# Mutating a nanobody against a hydroxypyruvate isomerase family protein

A threonine on a surface loop of the target, a hydroxypyruvate isomerase family protein from Oceanospirillales, offered the starting nanobody both a packing surface and hydrogen bonds. All structures here were modelled, and all binding outcomes were predicted rather than measured.

Target: MKLTANLSLMYTERPFLKRFEAARKDGFTAVEIQFPYDTPLADVQRALNDAGQRCVLINVPAGDLMQGGEGLAAVPGKQAEYAASLVECLAYARALKVSCVNVLPGRCNDENQKVFYLDTFKKNLVKTAETLAPFGITTTFEAINTRDMPGFLISSSQHMFDIIQELGKPDIIKAQFDVYHMALMGEDVCDVITRNADHIGHIQFADTPDRGEPGTGNLDFHAIFQAIETSGYKGWVGAEYKPTQLTSKTLGWKNELASAVAQCS

Starting nanobody: QWQLVESGGGLVQAGGSLRLSCTASGFTFSLARMGWYRQTAGNEREWVAFIMPGGLANYADSVKGRFTISRDNAKNTVYLQMNSLKPEDTAVYYCAAEQWFRESKFHWGQGTPVTVSS

A model of the two together, with the target as the first chain:
């Protein structure tokens, strides 16, 4: 199982450029970053090189999404702004040699507009995938729970897989499956992973309901790690949680992962 | 704009107690991880305690059993009850807050000095 640490949520007790080394000391040779764009590209490259790490995933810039807005990818009339964001993303994605780029669908607060938002999103998603595929970069998109993000456009794993099937480009468009988000929406995450591994490009995990490290909530991570290992999924698996302690002291789940994987033989 | 205002610091004799308070505004307090750090001159800030939105709390080994972090979401306030104080607890104590997906940064208060005399 190939592990990453999400440096946007983990190691945040340190300044951003100091998180790479901290993650490396804990044995992470791969990381993921939500939005590296406020840090000069050369500085991110240097931090990765100095730590002997790769960055496997970044998001396309999402406009006002993280400030409570609708974002860019699904908003009718913002296609030019989205295209500019994709240009910036591509520069970082190529230089950092990422495995995939994630597109956040965003919010739609008006049910009467949802069909137009979905149409816009699908068009931007295809354009993104066709732009990134020549560089060997997979495009993912992510369903997010509606408790944390009210009005989020895509909030179930089945909706993600329906869109993937509709678009007919399964080699370059895949799901980003976040165990935390889909478990919070009441899904059987082990069953979903087992049934849909071919369509998943990136997996993330945290415990429910508070998004802490495995063991702080009510999910059976032994079963979840076994489901990932036996599903045929060959991609990265990212720890993306809000540490309940200093991050380096929250890593006991690595032993549970090793135990779960050993029992799959 | 996020604001964190610490109070309750001061001079105390070894073995004594202090209760620090941090009142927050400008964000949804009930969704934030709250915490305390401390800093002595010439050193990096040291983590003391975190308390999660749901009330789960964790402590540095050096203070476990002596310090208790708590929160009152109705008053947007986090507390640090410090008992059995030692001279090595002397530091400037900082309130910290983090709320992911609104602004994924630590936010710091201005600090409140605590001096523990022998």

Numbering is sequential along each chain, with no antibody scheme, making that threonine Thr244. Each candidate was compared with its parent, the best design so far.

## R102F

Binder Arg102, in CDR3, only grazed target Met66 and Gln67. With phenylalanine there, predicted affinity was about the same, and the parent stayed. The ring lay against target Phe35, Leu65, Met66, Leu104, Ile144 and Met149, but lost packing on Thr12 and Glu13 may have offset this.

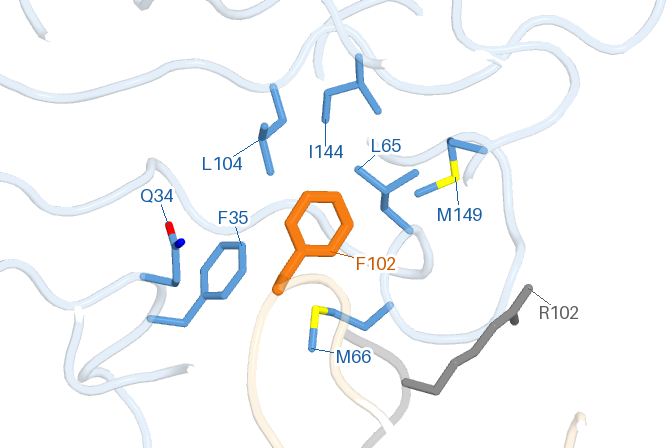
R102F near target Phe35, Met66 and Ile144, with the old side chain gray, the new one orange and target residues blue. Dashes in these pictures mark polar contacts in a single prediction; only those that persist from model to model count as bonds in the text.

## M52L+W100Y+F106A

Binder Met52 touched target Lys242 and Thr244, Trp100 touched target Leu9 and Lys242, and Phe106 touched target Thr12 and Glu13. Mutating them together brought a large predicted loss. No reliable pose emerged; shrinking the aromatic residues may have cost packing, but no single mutation could be blamed.

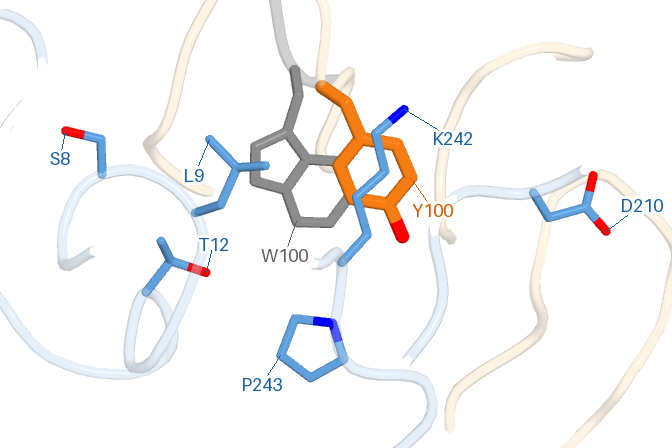
W100Y overlaid on the parent's pose, near target Leu9 and Lys242.

## E98D

Binder Glu98, in CDR3, hydrogen-bonded to target Thr12 and packed against it. Aspartate was predicted to improve binding and was carried forward. It only brushed target Lys242, but the pose shifted: binder Leu31, Arg33 and Met52 reached target Arg147, Thr12 and Asp210, respectively. The shorter acid probably let the nanobody settle differently.

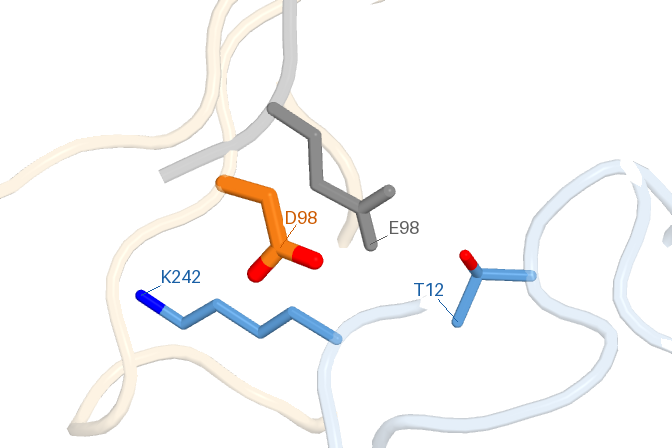
E98D with target Thr12 and Lys242.

## F101L

Binder Phe101 rested on target Met66 and Met149. The leucine candidate was roughly level by the score and was not kept. Leu101 merely skimmed target Met66, suggesting that the ring's packing had contributed little in this pose.

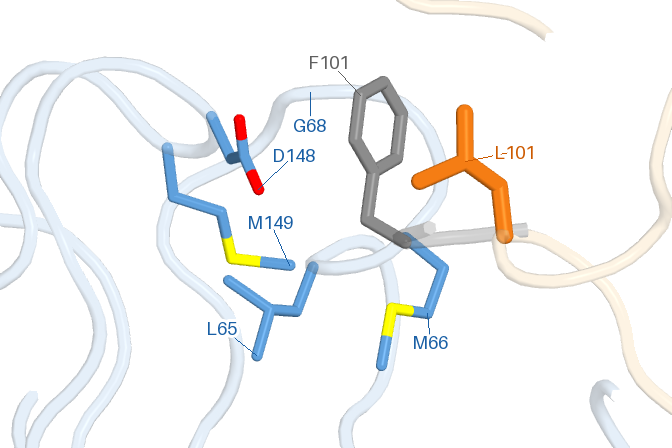
F101L with target Met66, Asp148 and Met149.

## Q99R

Binder Gln99 had no consistent contact with the target. Arginine was expected to hurt binding and was dropped. It made only glancing contact with target Met66 and Lys242. Positive charge near that lysine may have been unfavorable, though the contacts did not settle the cause.

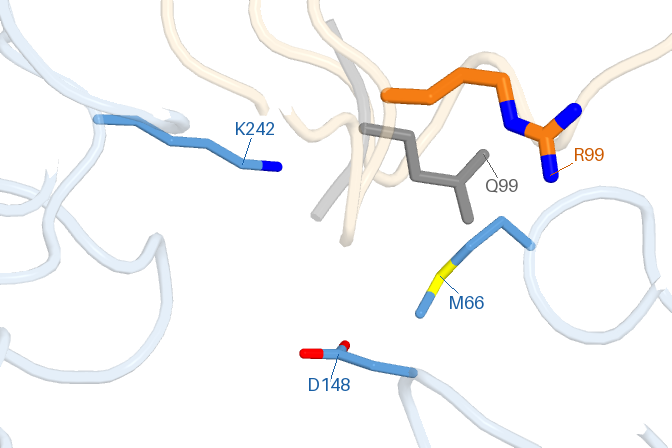
Q99R with target Met66, Asp148 and Lys242.

## R33N

Binder Arg33, in CDR1, hydrogen-bonded to target Thr12 and the Pro243 backbone while leaning on Lys242. With asparagine, predicted affinity was far lower. The nanobody could not be placed reliably, and the short amide probably lacked the reach for those bonds.

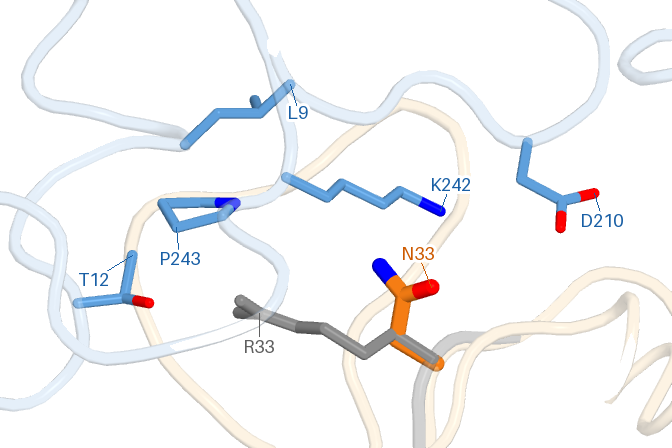
R33N overlaid on the parent's pose, near target Thr12, Lys242 and Pro243.

## G54S+F101L+R102F

The backbone of binder Gly54 hydrogen-bonded to target Asp210, Phe101 touched target Met66 and Met149, and Arg102 grazed target Gln67. The combination gave a predicted gain and became the parent.

In a shifted pose, Ser54 added a side-chain hydrogen bond to target Asp210, and Leu101 rested on target Met149. Phe102 covered target Leu65, Met66, Leu104, Ile144 and Met149, a greasy patch suited to an aromatic ring, while binder Ser104 paired backbones with target Ser8. F101L and R102F had each been neutral alone, the latter before E98D, so the gain could have come from the serine or from mutations acting together.

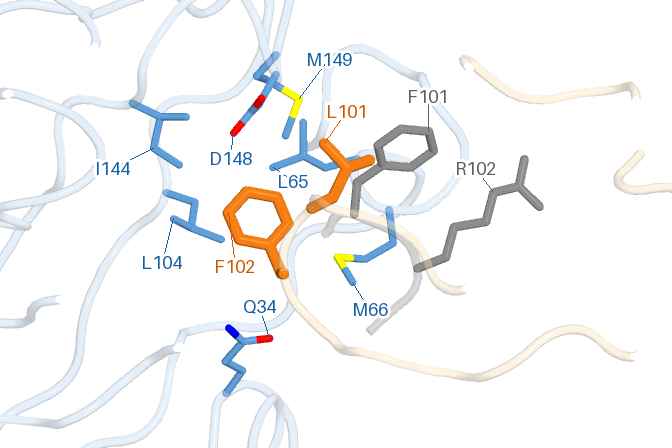
R102F and F101L, with the old binder overlaid on the new pose, near target Met66, Ile144 and Met149.

## L31K+R33I+E103L

Binder Leu31 lay against target Arg147, Arg33 bonded to the target Pro243 backbone, and the Glu103 backbone bonded to target Gln34. This candidate was far inferior by the score and had no dependable pose. Losing the arginine's bond or placing lysine beside target Arg147 could have contributed, but the effects were not separated.

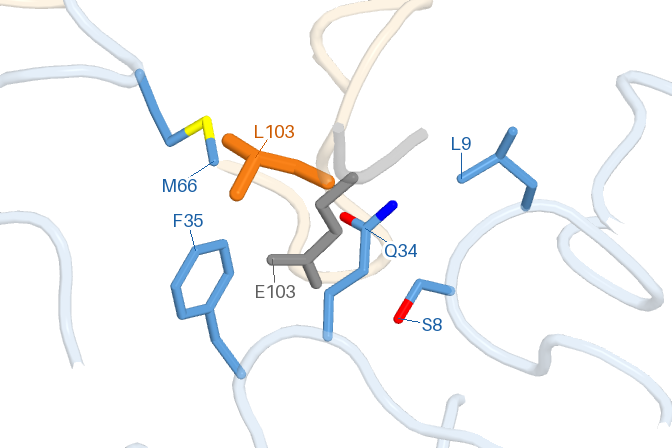
E103L with target Ser8, Gln34 and Met66.

## D98P

Binder Asp98 sat at the edge of contact with target Lys242. Proline was predicted to impair binding, so aspartate stayed. Pro98 found no lasting partner, and binder Ser104 lost its hold on target Ser8 and Thr12. Proline's constrained backbone may have reshaped CDR3.

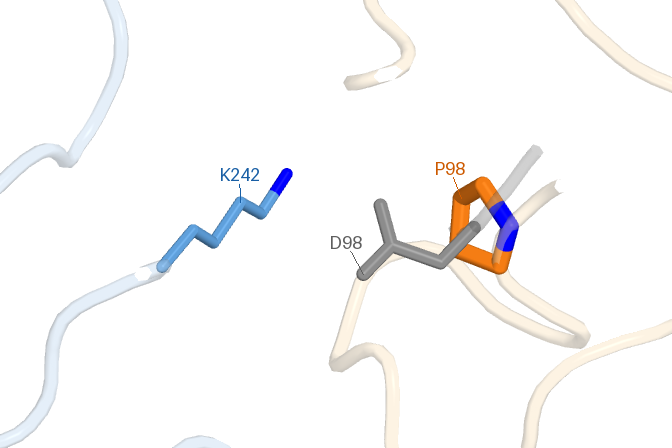
D98P with target Lys242.

## R33L

Binder Arg33 donated a hydrogen bond to the backbone of target Pro243. Changing it alone to leucine caused a large predicted loss. Leu33 hardly reached target Lys242 and Pro243, and its side chain could not hydrogen-bond. Together with R33N, this suggested that the position needed both length and a donor.

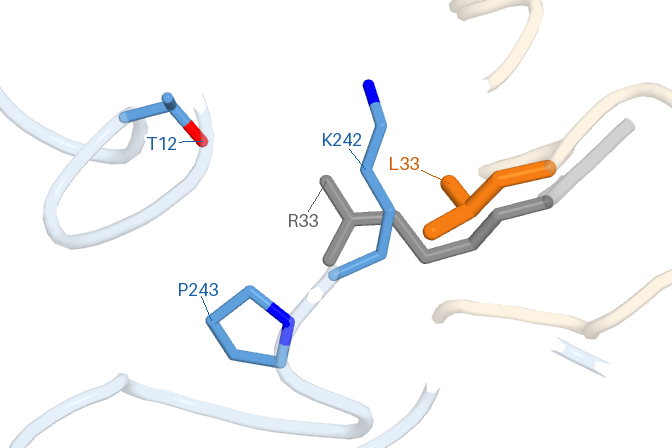
R33L with target Thr12, Lys242 and Pro243.

## L56T

Binder Leu56, in CDR2, packed against target Thr244. Predicted affinity was lower with threonine, which left that contact and only brushed target Asp210. The smaller, more polar side chain probably covered the surface less well, despite contacts gained elsewhere.

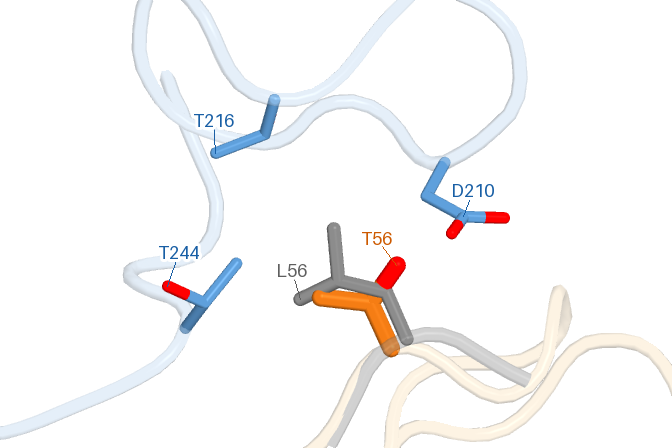
L56T with target Asp210, Thr216 and Thr244.

## F106L

Binder Phe106 had only marginal contact with target Thr12 in this parent. Leucine left predicted binding essentially unchanged and was not adopted. It touched that threonine just as lightly, consistent with a peripheral position.

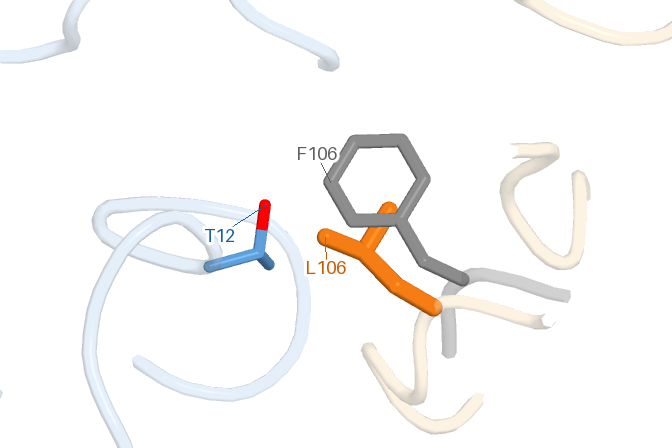
F106L with target Thr12.

## F50L

Binder Phe50, in CDR2, lay across target Thr244 and Gln245. Leucine was expected to help binding, and this candidate became the parent. Leu50 kept only the Thr244 contact, but binder Arg33 gained packing on target Lys242, and Leu101 on target Ile144 and Asp148. Less bulk here may have allowed a closer fit elsewhere.

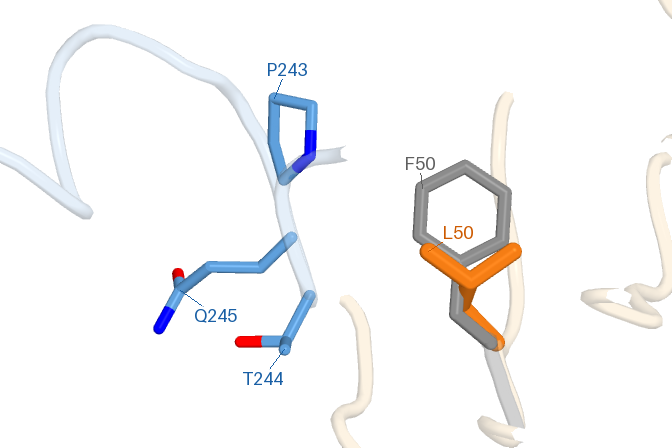
F50L with target Pro243, Thr244 and Gln245.

## P53Y

Binder Pro53 rested against target Asp210. Tyrosine was predicted to impair binding severely. It hydrogen-bonded to target Arg147 and touched Pro209 and Asp210, while binder Ser104 lost its bond to the target Leu9 backbone. These contacts did not explain so large a loss; perhaps proline had held CDR2 in shape.

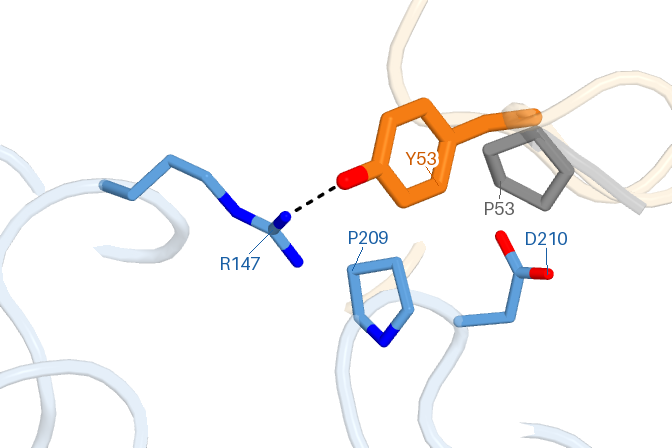
P53Y with target Arg147, Pro209 and Asp210.

## N58Y

Binder Asn58 hydrogen-bonded to the backbone and side chain of target Thr244 and also touched Gln245. With tyrosine, predicted affinity was much lower. The ring lay on target Thr244 without those bonds, and binder Leu56 lost its packing on target Thr216 and Thr244. The bulky ring probably crowded a spot suited to a small amide.

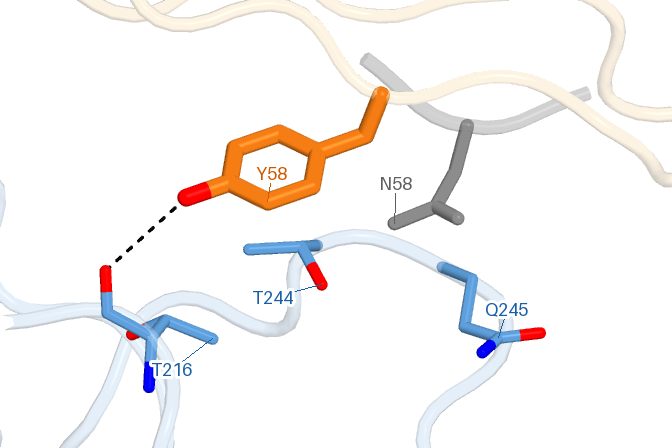
N58Y with target Thr216, Thr244 and Gln245.

## The final design and the target's preferences

The best design carried F50L+G54S+E98D+F101L+R102F. It was far superior to the start by the score, with a confidently modelled interface.

Final nanobody: QWQLVESGGGLVQAGGSLRLSCTASGFTFSLARMGWYRQTAGNEREWVALIMPSGLANYADSVKGRFTISRDNAKNTVYLQMNSLKPEDTAVYYCAADQWLFESKFHWGQGTPVTVSS

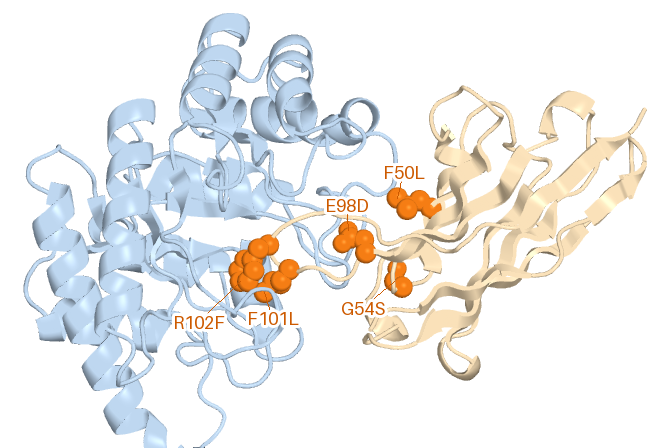
The final complex, with the target pale blue, the binder pale orange and mutated side chains as orange spheres.

The predictions favored a firm hold on the target loop from Lys242 to Leu246. On the binder, that meant a long hydrogen-bond donor at Arg33, a small amide at Asn58, leucines at 50 and 56, and a short acid at Asp98, which finally formed a salt bridge with target Lys242.

Beside target Asp210, they favored binder Pro53. Ser54, Leu101 and Phe102 were favored as a set, offering a hydroxyl to that aspartate and nonpolar cover for the target patch around Met66, Ile144 and Met149. Binder position 106 tolerated leucine.

The predictions argued against shortening Arg33, tyrosine at 53 or 58, threonine at 56, proline at 98 and arginine at 99, even where such mutations created new contacts.